Side-chain requirements for a nanobody against a bacterial fumarylacetoacetase-like domain

This site on a fumarylacetoacetase-like C-terminal domain-containing protein poses a mixed chemical problem: arginines and lysines lie alongside acidic, aromatic and aliphatic residues, so a binder must accommodate charged and nonpolar surfaces together. All structures and binding changes described here were computed, and none was observed experimentally.

Target sequence: MAQWIRFDYQEKTAIGTLTGDAVSEYKGRLFDNPQPTGRSMPLADVQLKAPLVPHSIFALWNNFHERAQKEGQTLPNVPLYFMKPLTSVIGPGQTIYRPRGHHGRVIFEAELGIVVGSICREVSEEEAGKYIFGYTCVNDVTAIEFLFEDKAFQQWTRCKGFDTFTPLGPWITTEIDPDGLQIMALQGDEVRQDYPVSDMIFSPMKIVSLMSHYHTLSPGDLICCGTSVGARTMKPGTRIDIVIPGIGTLSNPFEDFPE

Starting nanobody: QVQLQESGGGLVQAGGSLRLSCAASGNTSGIVFSGWYRQAPGKERELVAGIDEDGITFYADSVKGRFTISRDNAKNTVYLQMNSLKPEDTAVYYCAVQKHWYALNPDDYAYWGQGTQVTVSS

Predicted complex (target, then binder):
């Protein structure tokens, strides 16, 4: 098990691994056998970034039995998903901004992120794990009023794709079994979401398998596995925490867009 | 499944006040957001004020400090107190409620009232 980070240290961006409070620097591409440099530094001396610059971002909708039941949704026969723009990505501690001129709700959605590690095409569920590099926390931030602005065409990507709307991190955890994970969202001291990965309609391995039959999955693809019940509005001046024990805590402040 | 009835619109001089009401009936359980929207002639419908299930309120910049949204859960009614009205506030005002942000049928996502006219004369 490793925790892979991207970080700034002395005005340079690098990749590395985190063990306790110690960062071990690596060089090369994350998915192409990066090599240790031999340098180490304290975590307190680095600034964490999003642990990945994604190749593509796919995000599932309606992937949890509890939410489907409570909201009267039919269980899908295939993964239902949309894309998020790459420009929406931010890392740990960076600010989520309400879009300029938008006065409605901006909501958080705690999600497990799958990071694809190698070219993956038409793979079985049993083989899917070989193509997964690791897992991370994602906040699938949503400006919900845009979703049905046009009744004929739901604006999934638009409502979820504004700049800052894909916080991810704090790192990528490798070699873990996702089936035992619990996904939480905390708004201050309030637990808003708390649900198990085992409640997924499509498990992480099945998601990768099925999607790989539609199109090629590439190293650095991020797949957000959907969210369950408990999403709420973010209040300006507060922090949202996405917590997955076994991975970490992703924290981001929320603010109105600066004038 | 949710029926909304707006009231309280009318003609008012600039600087005056009006109070809009939106009474919800039918299957009102599960409302997560209630809002007032307006549409002036030749303009797009815009959110004016909203209140969510936790009581967090939202206001357009153009009305902040002048308008106040409130809710009476016992009566399933949402109010918009509009003070210091300006001619630019002239519009049809619509109440809307949301039970969820998703749906396979978008007509089930939000329920809209028929609107009430507010006219502010100079």
């Amino acid at each position: 098990m490793a925790q892979w980070i991207r970080f700034d240290y002395q005005e340079k961006t690098a990749i590395g691994t985190l063990t306790g409070d110690a960062v071990s620097e690596y060089k090369g591409r994350l998915f192409d056998n990066p090599q240790p440099t031999g340098r180490s530094m304290p975590l307190a001396d680095v600034q964490l970034k999003a642990p990945l610059v994604p190749h593509s971002i796919f995000a599932l909708w309606n992937n949890f039995h509890e939410r489907a039941q409570k909201e009267g949704q039919t269980l899908p026969n295939v993964p239902l998903y949309f894309m998020k723009p790459l420009t929406s990505v931010i890392g740990p501690g960076q600010t989520i901004y309400r879009p300029r001129g938008h006065h409605g709700r901006v909501i958080f959605e705690a999600e497990l992120g799958i990071v694809v590690g190698s070219i993956c095409r038409e793979v079985s569920e049993e083989e899917a794990g070989k193509y997964i590099f690791g897992y991370t926390c994602v906040n699938d931030v949503t400006a919900i009023e845009f979703l049905f602005e046009d009744k004929a065409f739901q604006q999934w990507t638009r409502c979820k794709g504004f700049d800052t709307f894909t916080p991810l991190g704090p790192w990528i955890t490798t070699e873990i079994d996702p089936d035992g994970l619990q996904i939480m969202a905390l708004q201050g001291d309030e637990v808003r979401q708390d649900y198990p990965v085992s409640d997924m309609i499509f498990s992480p391995m099945k998601i990768v398998s099925l999607m790989s039959h539609y199109h090629t999955l590439s190293p650095g693809d991020l797949i957000c596995c959907g969210t369950s019940v408990g999403a709420r509005t973010m209040k300006p001046g507060t922090r949202i925490d996405i917590v997955i024990p076994g991975i970490g805590t992703l924290s981001n402040p929320f603010e109105d867009f600066p004038e | 499944q949710v029926q909304l009835q707006e009231s309280g619109g009318g003609l008012v001089q600039a600087g005056g006040s009006l109070r809009l009401s939106c009474a919800a009936s039918g299957n009102t359980s599960g409302i997560v957001f209630s809002g007032w929207y307006r549409q002036a002639p030749g303009k797009e419908r815009e959110l004016v004020a909203g209140i969510d299930e936790d009581g967090i309120t939202f206001y357009a910049d153009s009305v902040k400090g002048r308008f106040t949204i409130s809710r009476d859960n016992a009566k399933n009614t949402v109010y918009l107190q509009m003070n210091s009205l300006k001619p630019e506030d002239t519009a049809v005002y619509y109440c809307a409620v949301q039970k969820h942000w998703y749906a396979l049928n978008p007509d089930d996502y939000a329920y809209w009232g028929q609107g009430t006219q507010v006219t502010v004369s100079s």

Residues were numbered sequentially along each chain, without an antibody numbering scheme. Each mutant was made from the running best and compared with it.

Computationally, the binder carrying D52Y and Y102R bound unfavorably compared with the starting design. Originally, its Asp52 in CDR2 hydrogen-bonded to target Thr233, and its Tyr102 in CDR3 lay against target Trp61 and Trp156. The mutant could not be placed reliably, so neither its contacts nor the responsible substitution could be identified.

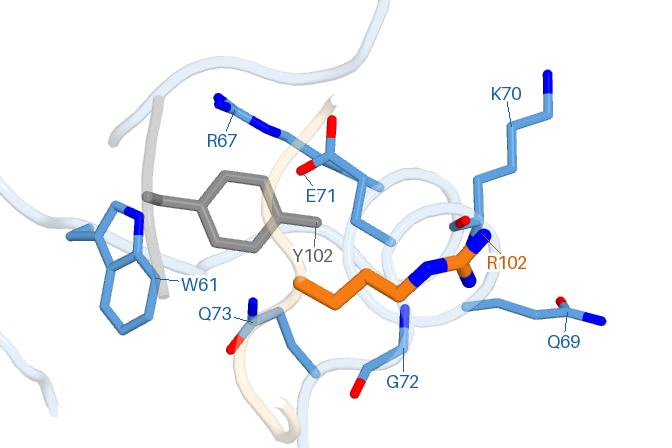
Y102R, overlaid on the earlier pose near target Trp61, Arg67 and Glu71, with the old side chain gray, the new one orange and target residues blue. Throughout, dashed lines are the polar contacts of just the one model drawn; the text counts only contacts that most of the models share.

According to the structural model, I56Q increased binding. In CDR2, isoleucine had only grazed target Thr233 and Lys235, whereas glutamine rested against Lys235. A flexible amide probably suited this polar edge better than a branched hydrocarbon. The mutant became the running best.

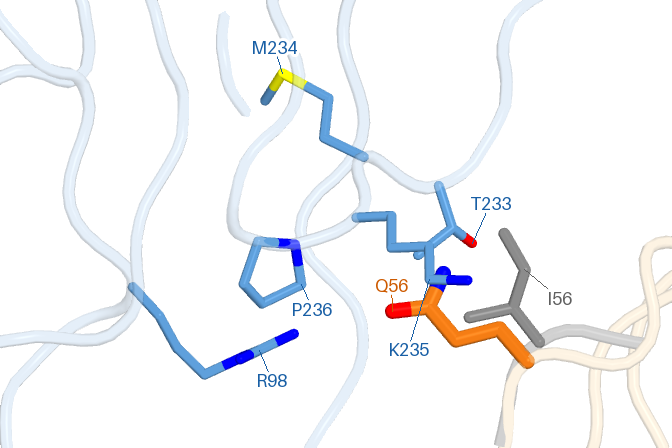
I56Q beside target Arg98, Met234 and Lys235.

Following L104Y and Y109L, both in CDR3, predicted binding was enhanced. Tyr104 kept leucine's contact with target Trp61, reached Gln73, and hydrogen-bonded to Asn62 and the Thr74 backbone, while its own backbone bonded to Gln154. Leu109 simply preserved the contact with target Phe148. The contacts pointed to Tyr104, although the substitutions were not separated. Both were carried forward.

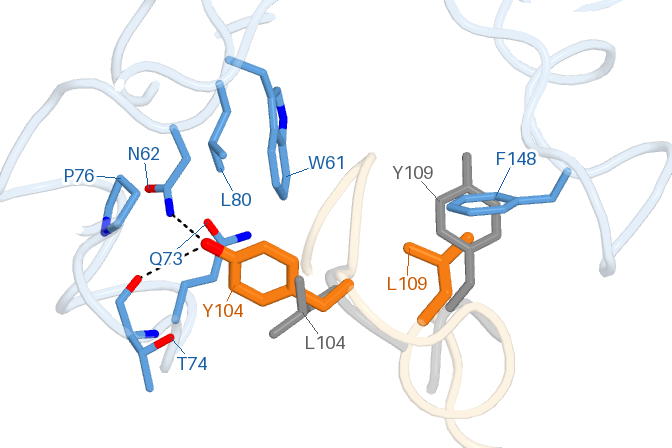
L104Y and Y109L with target Trp61, Asn62, Thr74 and Phe148.

Introducing D52H lowered the predicted affinity. Histidine still hydrogen-bonded to target Thr233, but neighboring binder residues lost contacts, Glu53 its packing on Arg232 and Gln56 a bond to the Met234 backbone. The larger ring may have disturbed CDR2, despite new framework contacts elsewhere.

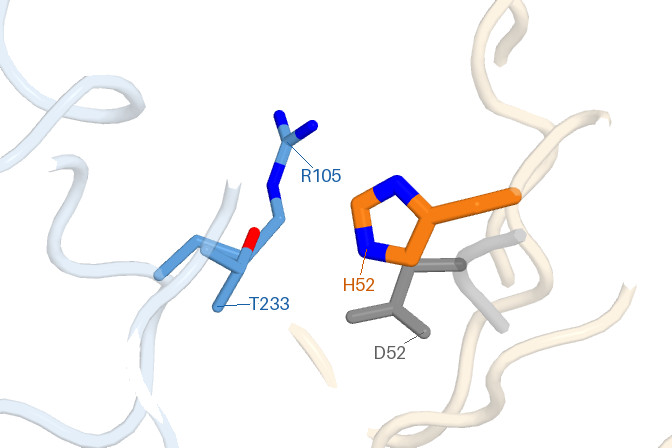
D52H near target Arg105 and Thr233.

In the calculations, the binder carrying D52S also bound less favorably than the running best. Serine scarcely reached target Thr233; binder Asp54 took over that hydrogen bond and lost its salt bridges to Arg192 and Arg232. Aspartate at position 52 thus seemed to have the size and charge to keep its neighbors in place.

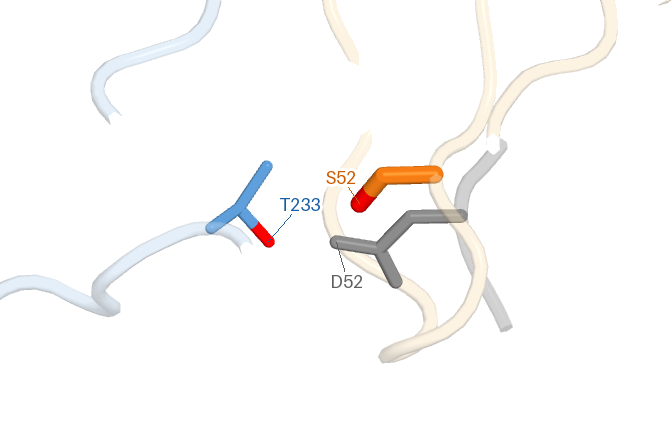
D52S beside target Thr233.

The model indicated that F33L with F58Y decreased binding. Leu33 in CDR1 lay against target Arg105, as phenylalanine had. Tyr58 in CDR2 kept its Arg105 contact, left Gly104 and hydrogen-bonded to Thr233. However, the binder shifted, breaking its Asp52 bond to Thr233 and its Asp54 salt bridge to Arg192. The new hydroxyl may have competed with Asp52, though Leu33 could not be excluded as the cause.

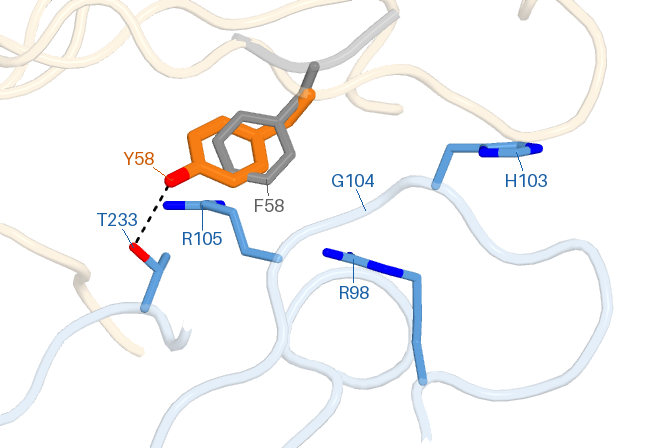
F58Y among target Gly104, Arg105 and Thr233.

After D54Y, computed binding was reduced. This CDR2 aspartate had formed salt bridges with target Arg192 and Arg232. Tyrosine lay against both and hydrogen-bonded to Gln187 and Arg192, which apparently did not compensate for removing a negative charge from two arginines.

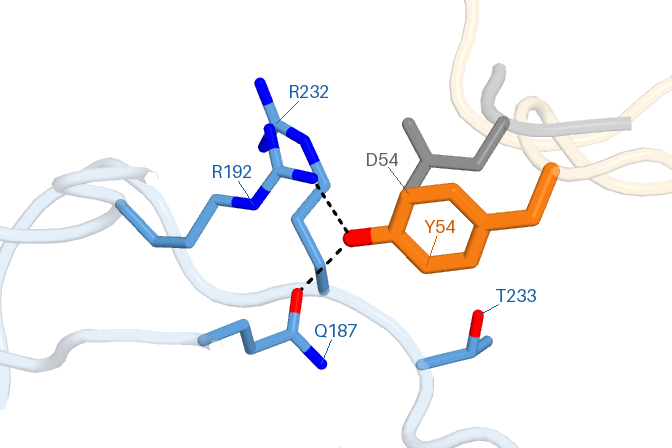
D54Y with target Gln187, Arg192 and Arg232.

Introducing F58R and Y104D sharply lowered the expected affinity, and no dependable pose emerged. Binder Phe58 had covered target Gly104 and Arg105, and binder Tyr104 had combined packing on Trp61 with hydrogen bonding. Charge repulsion near Arg105 and the loss of either ring were plausible but inseparable causes.

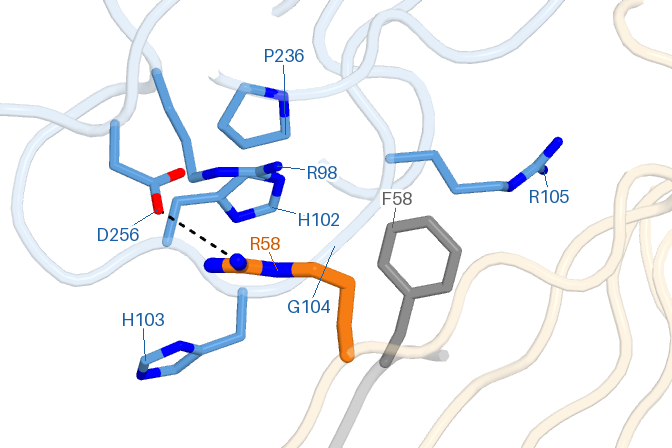
F58R near target Arg98, Gly104 and Arg105.

Computationally, the binder carrying F33D and Y104N bound far less favorably than the running best. Asp33 kept the contact with target Arg105 and added a salt bridge. Asn104, however, only brushed target Gln73 and Gln154, surrendering the tyrosine's packing and hydrogen bonds. That loss was the likelier cause, although Asp33 was not tested alone.

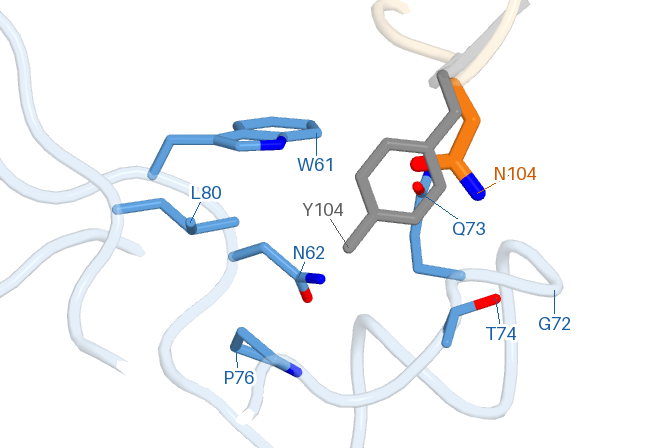
Y104N near target Trp61, Asn62, Gln73 and Thr74.

According to the model, E53Q with H100R increased binding. Gln53 in CDR2 stayed against target Arg232, exchanging a salt bridge for a hydrogen bond. Arg100 in CDR3 kept histidine's contact with target Glu71 and added a hydrogen bond to its backbone, while binder Tyr102 gained one to Thr142. Arginine's reach and charge plausibly suited this acidic spot, but neither substitution could be credited alone. The mutant became the running best.

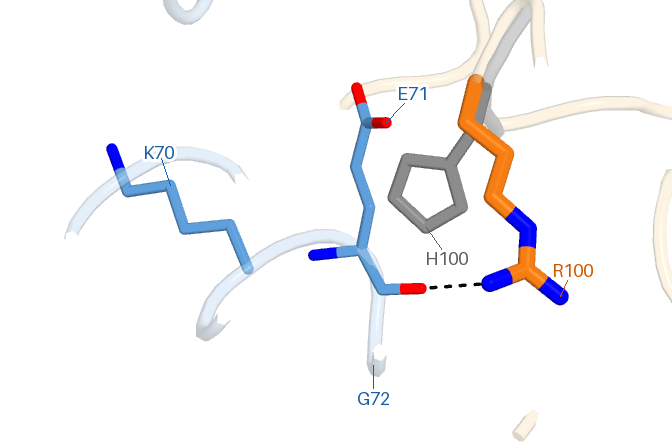
H100R beside target Lys70, Glu71 and Gly72.

Following Y102F and Y104A, predicted binding was reduced. Binder Tyr102 had occupied a pocket lined by target Trp61, Ile107, Ile144, Leu147 and Trp156, hydrogen-bonding to Glu109, Thr142 and Lys160. Phenylalanine kept the nonpolar contacts but, lacking the hydroxyl, none of those bonds. Ala104 retained only its backbone bond to target Gln154. Either loss could have mattered.

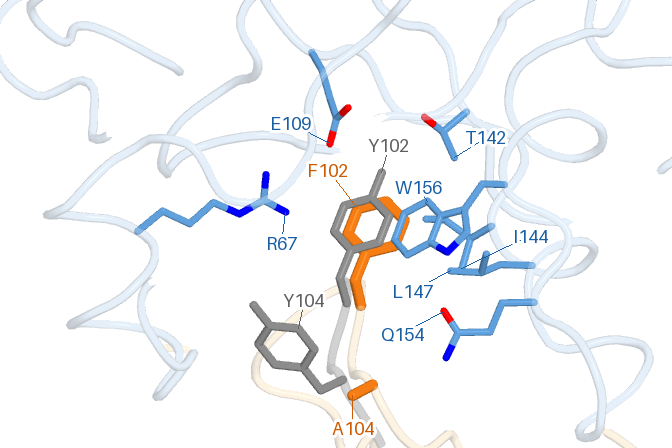
Y102F and Y104A with target Glu109, Thr142, Gln154 and Trp156.

Introducing P106L lowered the computed affinity. This CDR3 proline had contacted target Phe148 and Lys151, whereas leucine met only Phe148. Binder Tyr104 also lost its contacts with Asn62 and Gln73, suggesting that proline's rigid ring helped to shape the loop.

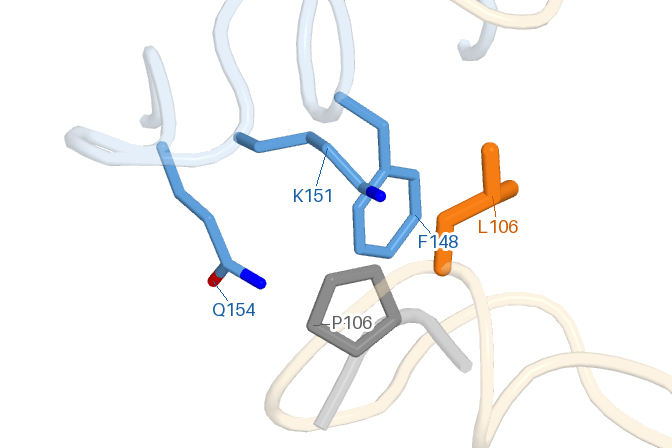
P106L near target Phe148 and Lys151.

The binder carrying Q56D and P106I was predicted to bind unfavorably compared with the running best. Asp56 formed a salt bridge with target Lys235 but gave up glutamine's hydrogen bonds to Arg98 and the Met234 backbone. Ile106 kept both of proline's partners, yet binder Trp101 lost its packing on Ala231 and Thr233. Shortening one side chain or loosening CDR3 could each have contributed.

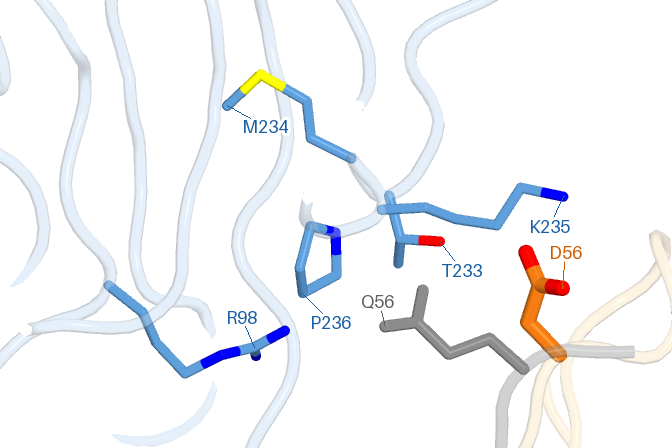
Q56D among target Arg98, Met234 and Lys235.

In the structural model, F33Y left binding essentially unaffected. Both rings lay against target Arg105, and the added hydroxyl found no partner. Phe33 was retained.

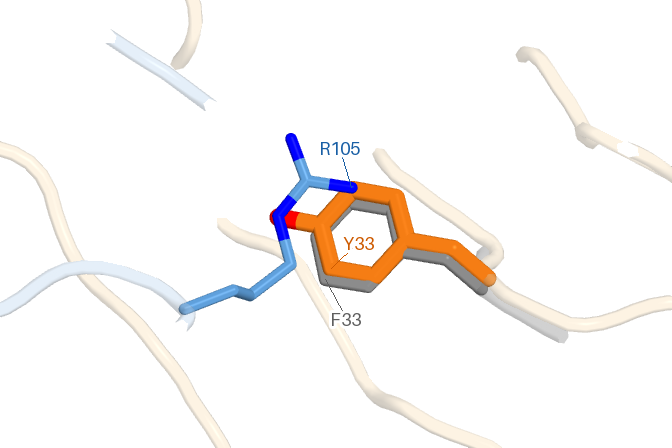
F33Y beside target Arg105.

After F58W and P106Q, modelled binding was reduced. Trp58 kept phenylalanine's contacts, reached target Thr233 and hydrogen-bonded to the His103 backbone, but nearby binder Gln56 traded its bonds to Arg98 and Met234 for one to Thr233. Gln106 lost proline's contact with target Lys151. Crowding in CDR2 and a less constrained CDR3 were both possible explanations.

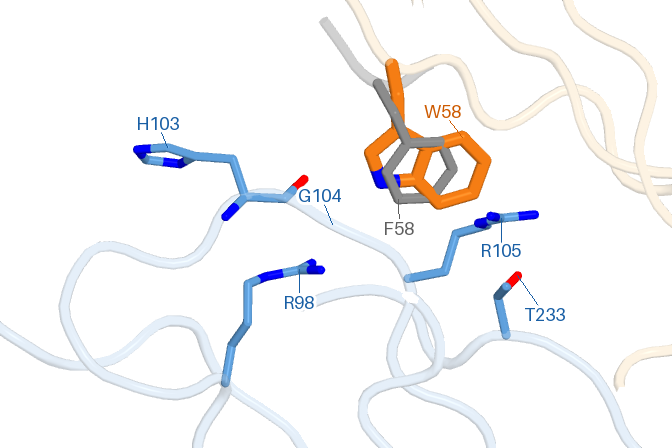
F58W near target His103, Gly104, Arg105 and Thr233.

The best design overall carried E53Q, I56Q, H100R, L104Y and Y109L. It was predicted to bind far better than the starting nanobody, with moderate confidence in the modelled interface.

Final nanobody: QVQLQESGGGLVQAGGSLRLSCAASGNTSGIVFSGWYRQAPGKERELVAGIDQDGQTFYADSVKGRFTISRDNAKNTVYLQMNSLKPEDTAVYYCAVQKRWYAYNPDDLAYWGQGTQVTVSS

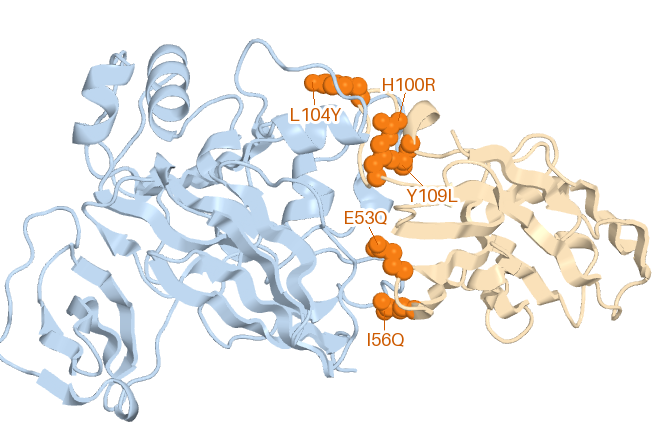
The final complex, with the target pale blue, the binder pale orange and the substituted side chains as orange spheres.

The predictions favored a binder anchored by aromatic residues in CDR3: Trp101 against target Ile107 and Ala231, Tyr102 bringing a hydroxyl into the largely nonpolar pocket, and Tyr104 both packing on Trp61 and forming hydrogen bonds. Pro106 was preferred beside target Phe148 and Lys151, with binder Asp107 pairing with that lysine. In CDR2, they favored Asp52 at target Thr233, Asp54 at Arg192 and Arg232, Gln56 between Arg98 and Met234, and Phe58 over Gly104 and Arg105. Gln53, Arg100 and Leu109 were supported only in combination, and position 33 accepted either phenylalanine or tyrosine. The predictions argued against replacing the two CDR2 aspartates and, largely from paired substitutions, against shrinking Tyr104, altering Tyr102 or Phe58, or removing Pro106. A new salt bridge or hydrogen bond was no guarantee of better predicted binding when existing contacts were lost alongside it.